Designing a nanobody against a Chryseobacterium surface-adhesin E family protein

Target, a surface-adhesin E family protein from Chryseobacterium (possibly one domain of it): MKKPLLILILFPTSFFAQSEWKFVGADSEDARYYIKDTSKKSYSEDITFWVKIDDADKVVKTKKGRITKKGTSTKQFWKANCNEKTIEIISITKYSSTGKVLWSDSFPSLPKPVVPDSIGEAVFYEGCTYISN

Starting nanobody, numbered sequentially along the chain: EVQLQASGGGFVQPGGSLRLSCAASGSLSSGDVIGWFRQAPGKEREFVSAIMNRPFDISYYADSVKGRFTISRDNSKNTVYLQMNSLRAEDTATYYCAPMLGRYSDYDYDYWGQGTQVTVSS

All structures and binding effects here are model predictions, and experiments might show something different.

What happens when the binder takes Pro55Glu and Tyr104Phe together? Pro55, in CDR2, rests against target Trp78 and Gly120, while Tyr104, in CDR3, hydrogen-bonds to target Asp105.

Prediction: The variant is far less likely to bind, by the model, and finds no reliable pose. A charge beside a nonpolar surface and the loss of a hydroxyl could each be responsible.

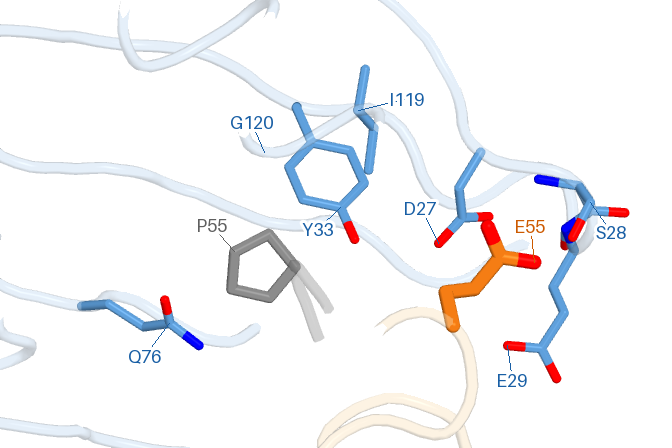
Pro55Glu laid onto the parent's pose near target Tyr33, Gln76 and Gly120, with the old side chain gray, the new one orange and target residues blue. Only one of the repeated predictions is pictured each time, with dashes for its possible hydrogen bonds; the discussion ignores those that don't recur across predictions.

How does the binder fare with Ser30Phe and Arg54Tyr? Ser30, in CDR1, hydrogen-bonds to target Glu29. Arg54, in CDR2, forms salt bridges with target Asp27, Glu29 and Asp55, lies against Tyr33 and Ile53, and makes a backbone hydrogen bond to Gln76.

Prediction: Predicted binding is much weaker, and the model cannot place the binder with confidence. Taking a positive charge away from three acidic partners is the likeliest cause, though the edits are not separated.

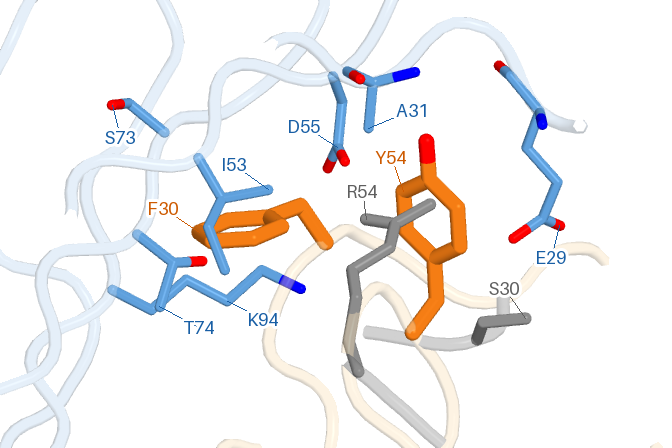
Arg54Tyr and Ser30Phe laid onto the parent's pose near target Glu29, Ile53 and Asp55.

What does Phe56Tyr do? This CDR2 ring sits against target Ile87, Val115 and Gly120.

Prediction: It outperforms the parent in silico and is carried forward. Tyrosine keeps those contacts and adds target Ser118, suggesting that a polar tip suits the edge of this nonpolar patch. The pose also shifts, so the benefit may arise partly elsewhere.

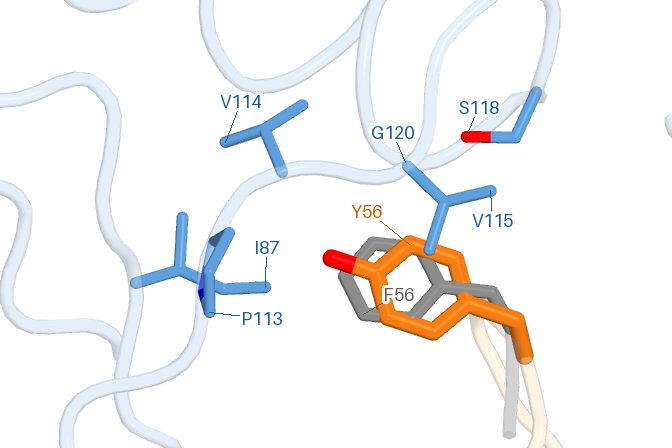
Phe56Tyr with target Ile87, Val115, Ser118 and Gly120.

What about Met100Tyr with Leu101Arg, both in CDR3? In the current parent, Met100 only grazes target Trp103, Asp105 and Phe107, and Leu101 leans on Trp103.

Prediction: Predicted binding is stronger, and this variant becomes the parent. Tyr100 packs against all three target residues, hydrogen-bonds to Asp105 and makes a backbone hydrogen bond to Trp103. Arg101 hardly reaches the target. The tyrosine's fit is a plausible explanation, but the edits arrive together.

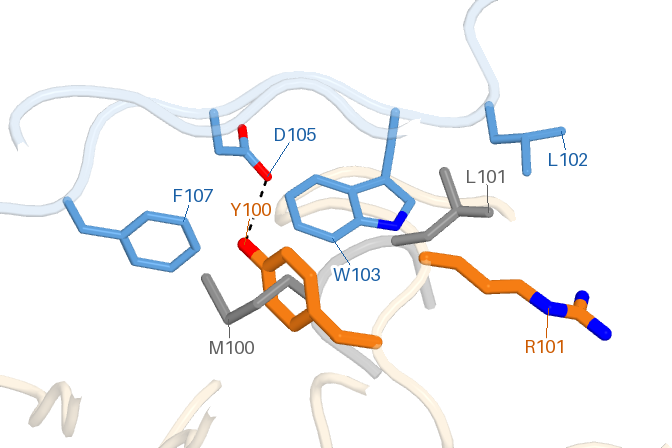
Met100Tyr and Leu101Arg with target Leu102, Trp103, Asp105 and Phe107.

How do Arg54Leu and Arg101Lys compare? The binder's Arg54 still bridges the three target acids, while Arg101 brushes target Leu102 and Trp103.

Prediction: The pair underperforms in silico. Leu54 lies against target Tyr33 and Ile53 and keeps the backbone bond to Gln76, but cannot form salt bridges. Lys101 is as peripheral as the arginine, so the lost charge at 54 probably matters more.

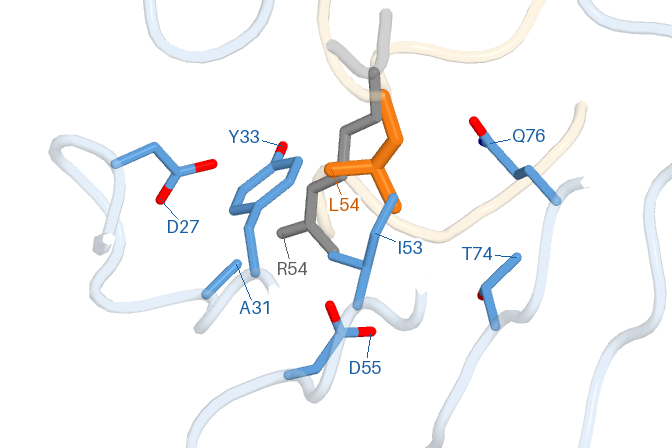
Arg54Leu with target Asp27, Tyr33, Ile53, Asp55 and Gln76.

What follows from Arg101Asp and Arg103Lys in CDR3? Arg101 has only glancing contacts, and Arg103 makes a backbone hydrogen bond to target Asp105.

Prediction: By the model, this variant is less likely to bind. Asp101 remains marginal, and Lys103 holds no lasting contact. The missing bond may be the cost, or an added negative charge near target Asp105.

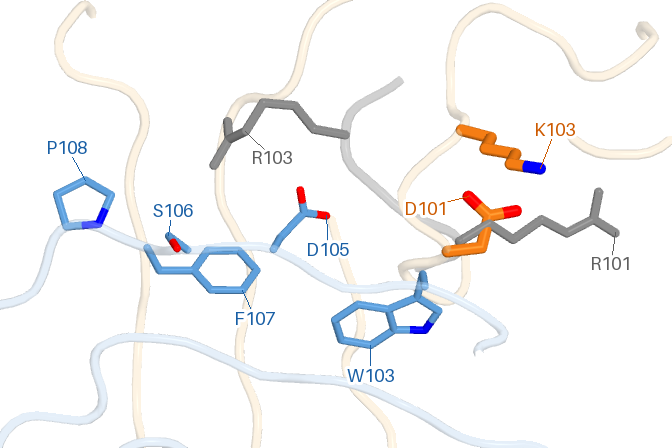
Arg101Asp and Arg103Lys with target Trp103, Asp105 and Phe107.

What if Pro55Leu is made alone? The binder's proline nestles against target Trp78 and Gly120.

Prediction: Predicted binding is far weaker. Leucine meets target Tyr33 and Ile53 instead, CDR1 changes partners, and binder Arg54 loses its salt bridge to target Asp27. Being nonpolar seems insufficient here; proline's compact ring may set the shape of the loop.

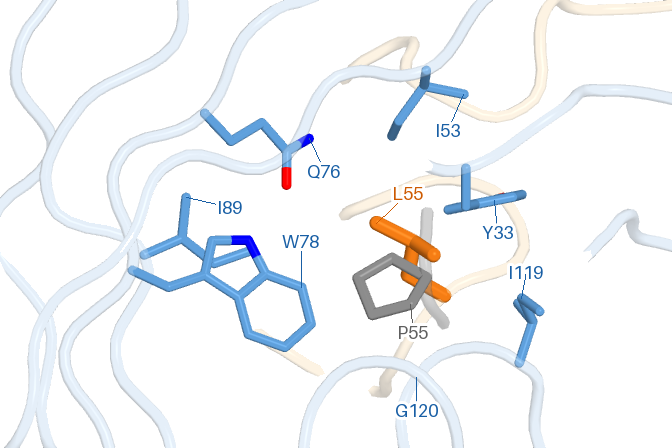
Pro55Leu with target Tyr33, Ile53, Trp78 and Gly120.

How does Tyr100Ser turn out? The binder's tyrosine covers target Trp103, Asp105 and Phe107 and hydrogen-bonds to the first two.

Prediction: It underperforms the parent in silico. Serine only skims Trp103 and Asp105. Its hydroxyl is probably of little use without a ring to extend its reach and supply packing.

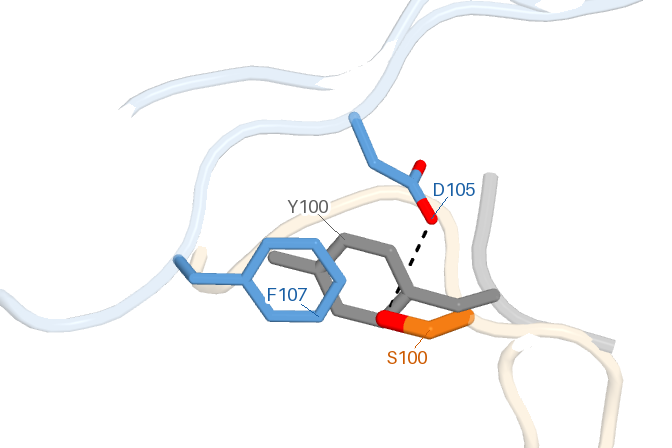
Tyr100Ser, with the parent laid onto the new pose, near target Asp105 and Phe107.

What is the effect of Gly102Arg? This CDR3 glycine lightly touches target Trp103 and Asp105.

Prediction: Predicted binding is weaker. The arginine finds no stable partner, and contacts elsewhere are both gained and lost, leaving the cause unclear. The loop may rely on glycine's flexibility.

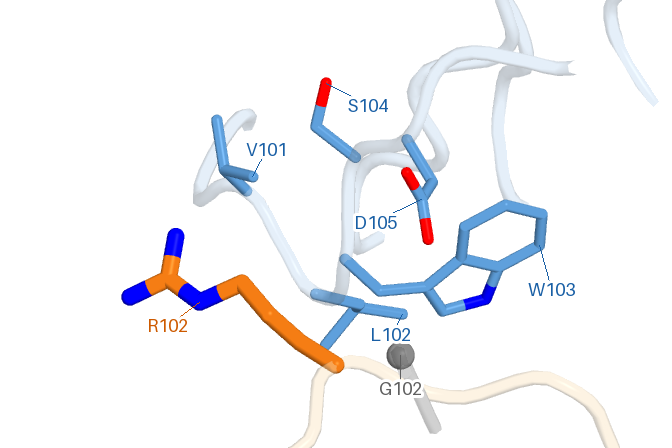
Gly102Arg with target Leu102, Trp103 and Asp105.

What does Tyr56Trp change? In this parent, the binder's Tyr56 rests on target Ile87 and Val115.

Prediction: The variant is about as likely to bind, by the model, and the parent stays. Tryptophan also reaches target Val114 and Gly120, while binder Tyr60 loses target Ile92. The site appears to accept a larger ring without rewarding it.

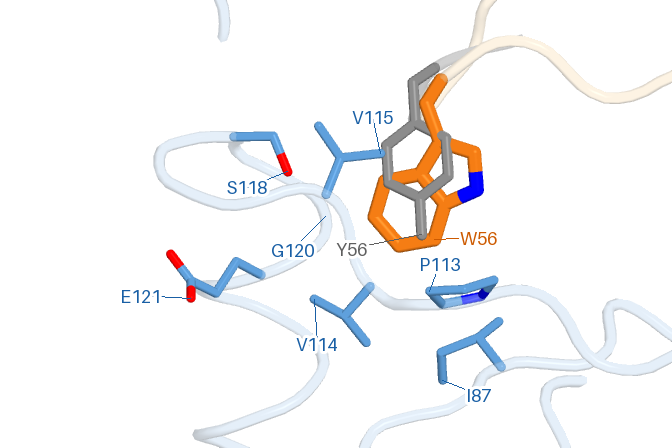
Tyr56Trp with target Ile87, Val114, Val115 and Gly120.

And Tyr56Phe together with Tyr100Leu? The first tyrosine contacts target Ile87 and Val115, the second Trp103, Asp105 and Phe107.

Prediction: This combination underperforms in silico. Phe56 touches more target residues than the tyrosine did, but Leu100 retains only Phe107 and loses the hydrogen bonds. Either edit could contribute, since earlier single edits favor tyrosine at both positions.

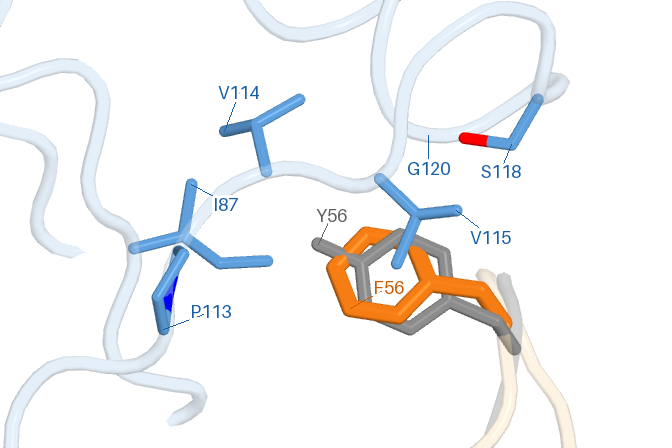
Tyr56Phe with target Ile87, Val114, Val115, Ser118 and Gly120.

What comes of Gly31Asp? This CDR1 glycine makes slight contact with target Lys94.

Prediction: Predicted binding is essentially unchanged, so the edit is not kept. The aspartate gains a salt bridge and a backbone hydrogen bond with Lys94, but also sits close to target Asp55. Attraction and repulsion may cancel.

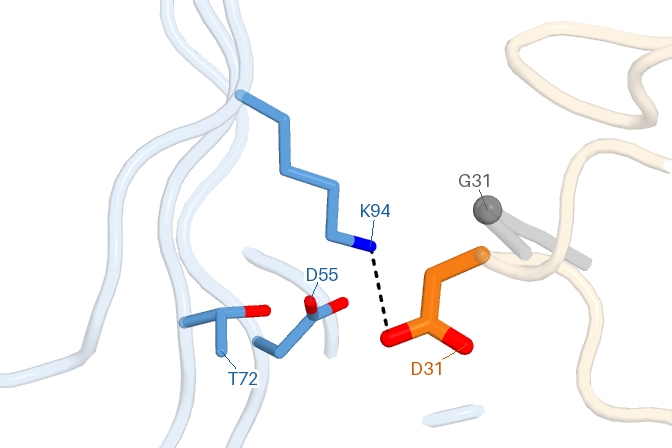
Gly31Asp with target Asp55, Thr72 and Lys94.

How does Leu28Asp fare? The leucine, also in CDR1, just brushes target Glu29.

Prediction: It performs on a par with the parent in silico and is left behind. Asp28 has no consistent target contact, and binder Ser30 loses its backbone bond to Glu29. Position 28 is probably too peripheral to matter much.

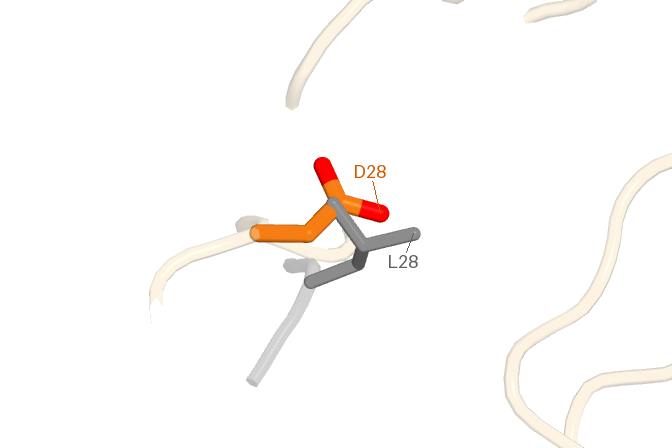
Leu28Asp, with no target residue close enough to be drawn.

What happens with Met52Asn? The CDR2 methionine lies against target Ile92.

Prediction: The model finds this variant more likely to bind, and it becomes the parent. Asparagine still touches Ile92. Elsewhere, binder Asp32 regains a salt bridge with target Lys94, Tyr56 reaches target Ser118, and Tyr60 trades target Ile92 for Ser109. The local contact does not explain the gain, but a shorter side chain may let its neighbors settle better.

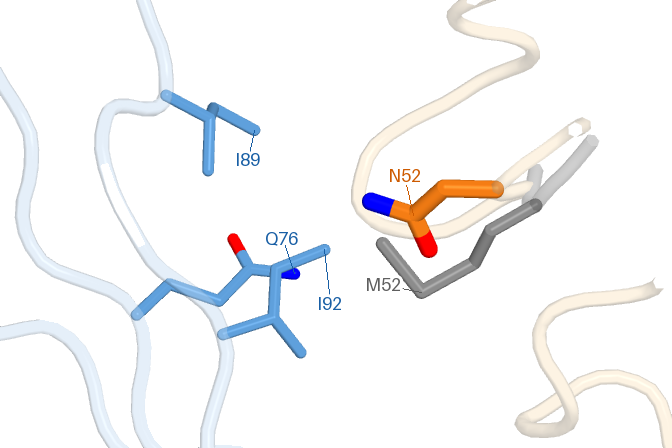
Met52Asn with target Gln76, Ile89 and Ile92.

What does Ser30Tyr bring? The binder's serine hydrogen-bonds to target Glu29.

Prediction: Predicted binding holds level, and the parent is retained. The ring packs against Glu29, while binder Arg54 loses its salt bridge to that residue. New packing may offset the lost polar contacts.

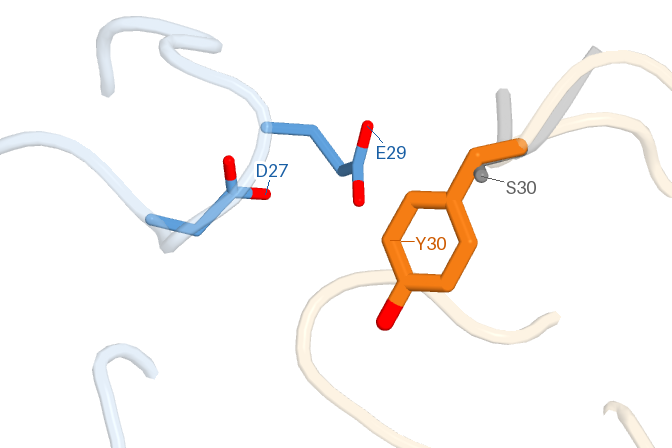
Ser30Tyr with target Asp27 and Glu29.

How does the binder respond to Pro55Asp? Its proline still sits on target Trp78 and Gly120.

Prediction: The variant strongly underperforms in silico. Aspartate moves to target Ser118 and Ile119, hydrogen-bonding to the latter's backbone. The pose shifts, breaking the salt bridges from binder Asp32 to target Lys94 and binder Arg54 to target Asp27. As with leucine, losing proline's shape may unseat the loop.

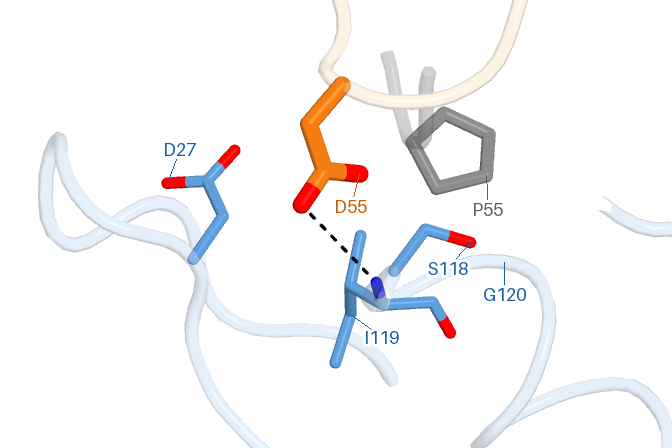
Pro55Asp, with the parent laid onto the new pose, near target Ser118, Ile119 and Gly120.

What about Gly31Ser with Arg54Gly? In this parent, Gly31 makes a backbone hydrogen bond to target Lys94, and Arg54 engages target Asp27, Glu29, Asp55, Ile53 and Gln76.

Prediction: By the model, binding is much less likely. Ser31 hydrogen-bonds to target Asp55, Thr72 and Lys94, but Gly54 merely grazes target Tyr33, and binder Pro55 leaves target Trp78 and Gly120. The new bonds apparently cannot make up for the arginine, though neither edit is tested alone.

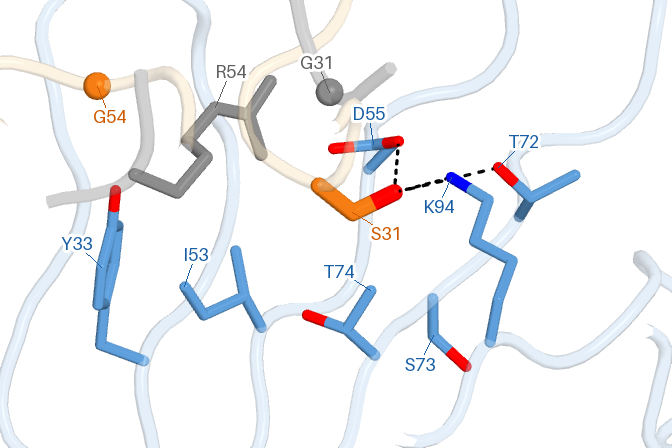
Gly31Ser and Arg54Gly with target Tyr33, Asp55, Thr72 and Lys94.

The best design overall carries Met52Asn, Phe56Tyr, Met100Tyr and Leu101Arg. Its predicted binding is far stronger than the starting nanobody's, and the model is confident in its interface.

Final nanobody: EVQLQASGGGFVQPGGSLRLSCAASGSLSSGDVIGWFRQAPGKEREFVSAINNRPYDISYYADSVKGRFTISRDNSKNTVYLQMNSLRAEDTATYYCAPYRGRYSDYDYDYWGQGTQVTVSS

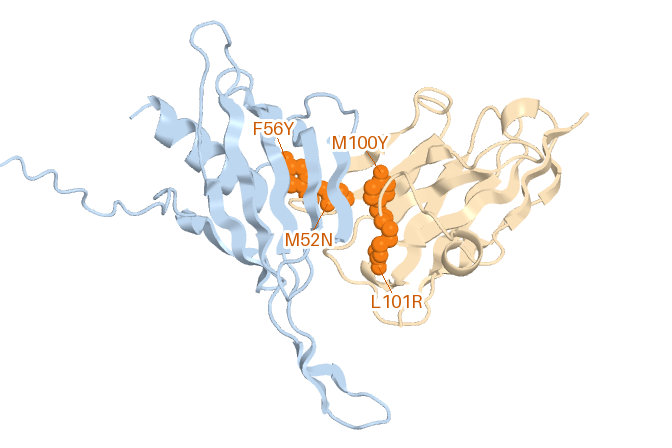
The final complex, with the target pale blue, the binder pale orange and side chains that differ from the start as orange spheres.

What does this target want from a binder? In CDR2, the predictions favor arginine at 54 facing target Asp27, Glu29 and Asp55, although it is only ever replaced alongside another edit. They favor proline at 55 against target Trp78 and Gly120, tyrosine or tryptophan at 56 by target Val115, and asparagine over methionine at 52. In CDR3, they favor tyrosine at 100, which offers target Trp103, Asp105 and Phe107 both a ring and hydrogen bonds. Binder Asp32, Ile58 and Tyr60 also meet target Lys94, Ile89 and Phe107, respectively, but go untested.

The predictions argue against replacing the binder's Pro55, removing the charge at 54, putting a small or aliphatic side chain at 100, or placing arginine at 102. CDR1 positions 28, 30 and 31 tolerate the single edits tried, but new contacts there bring no predicted gain.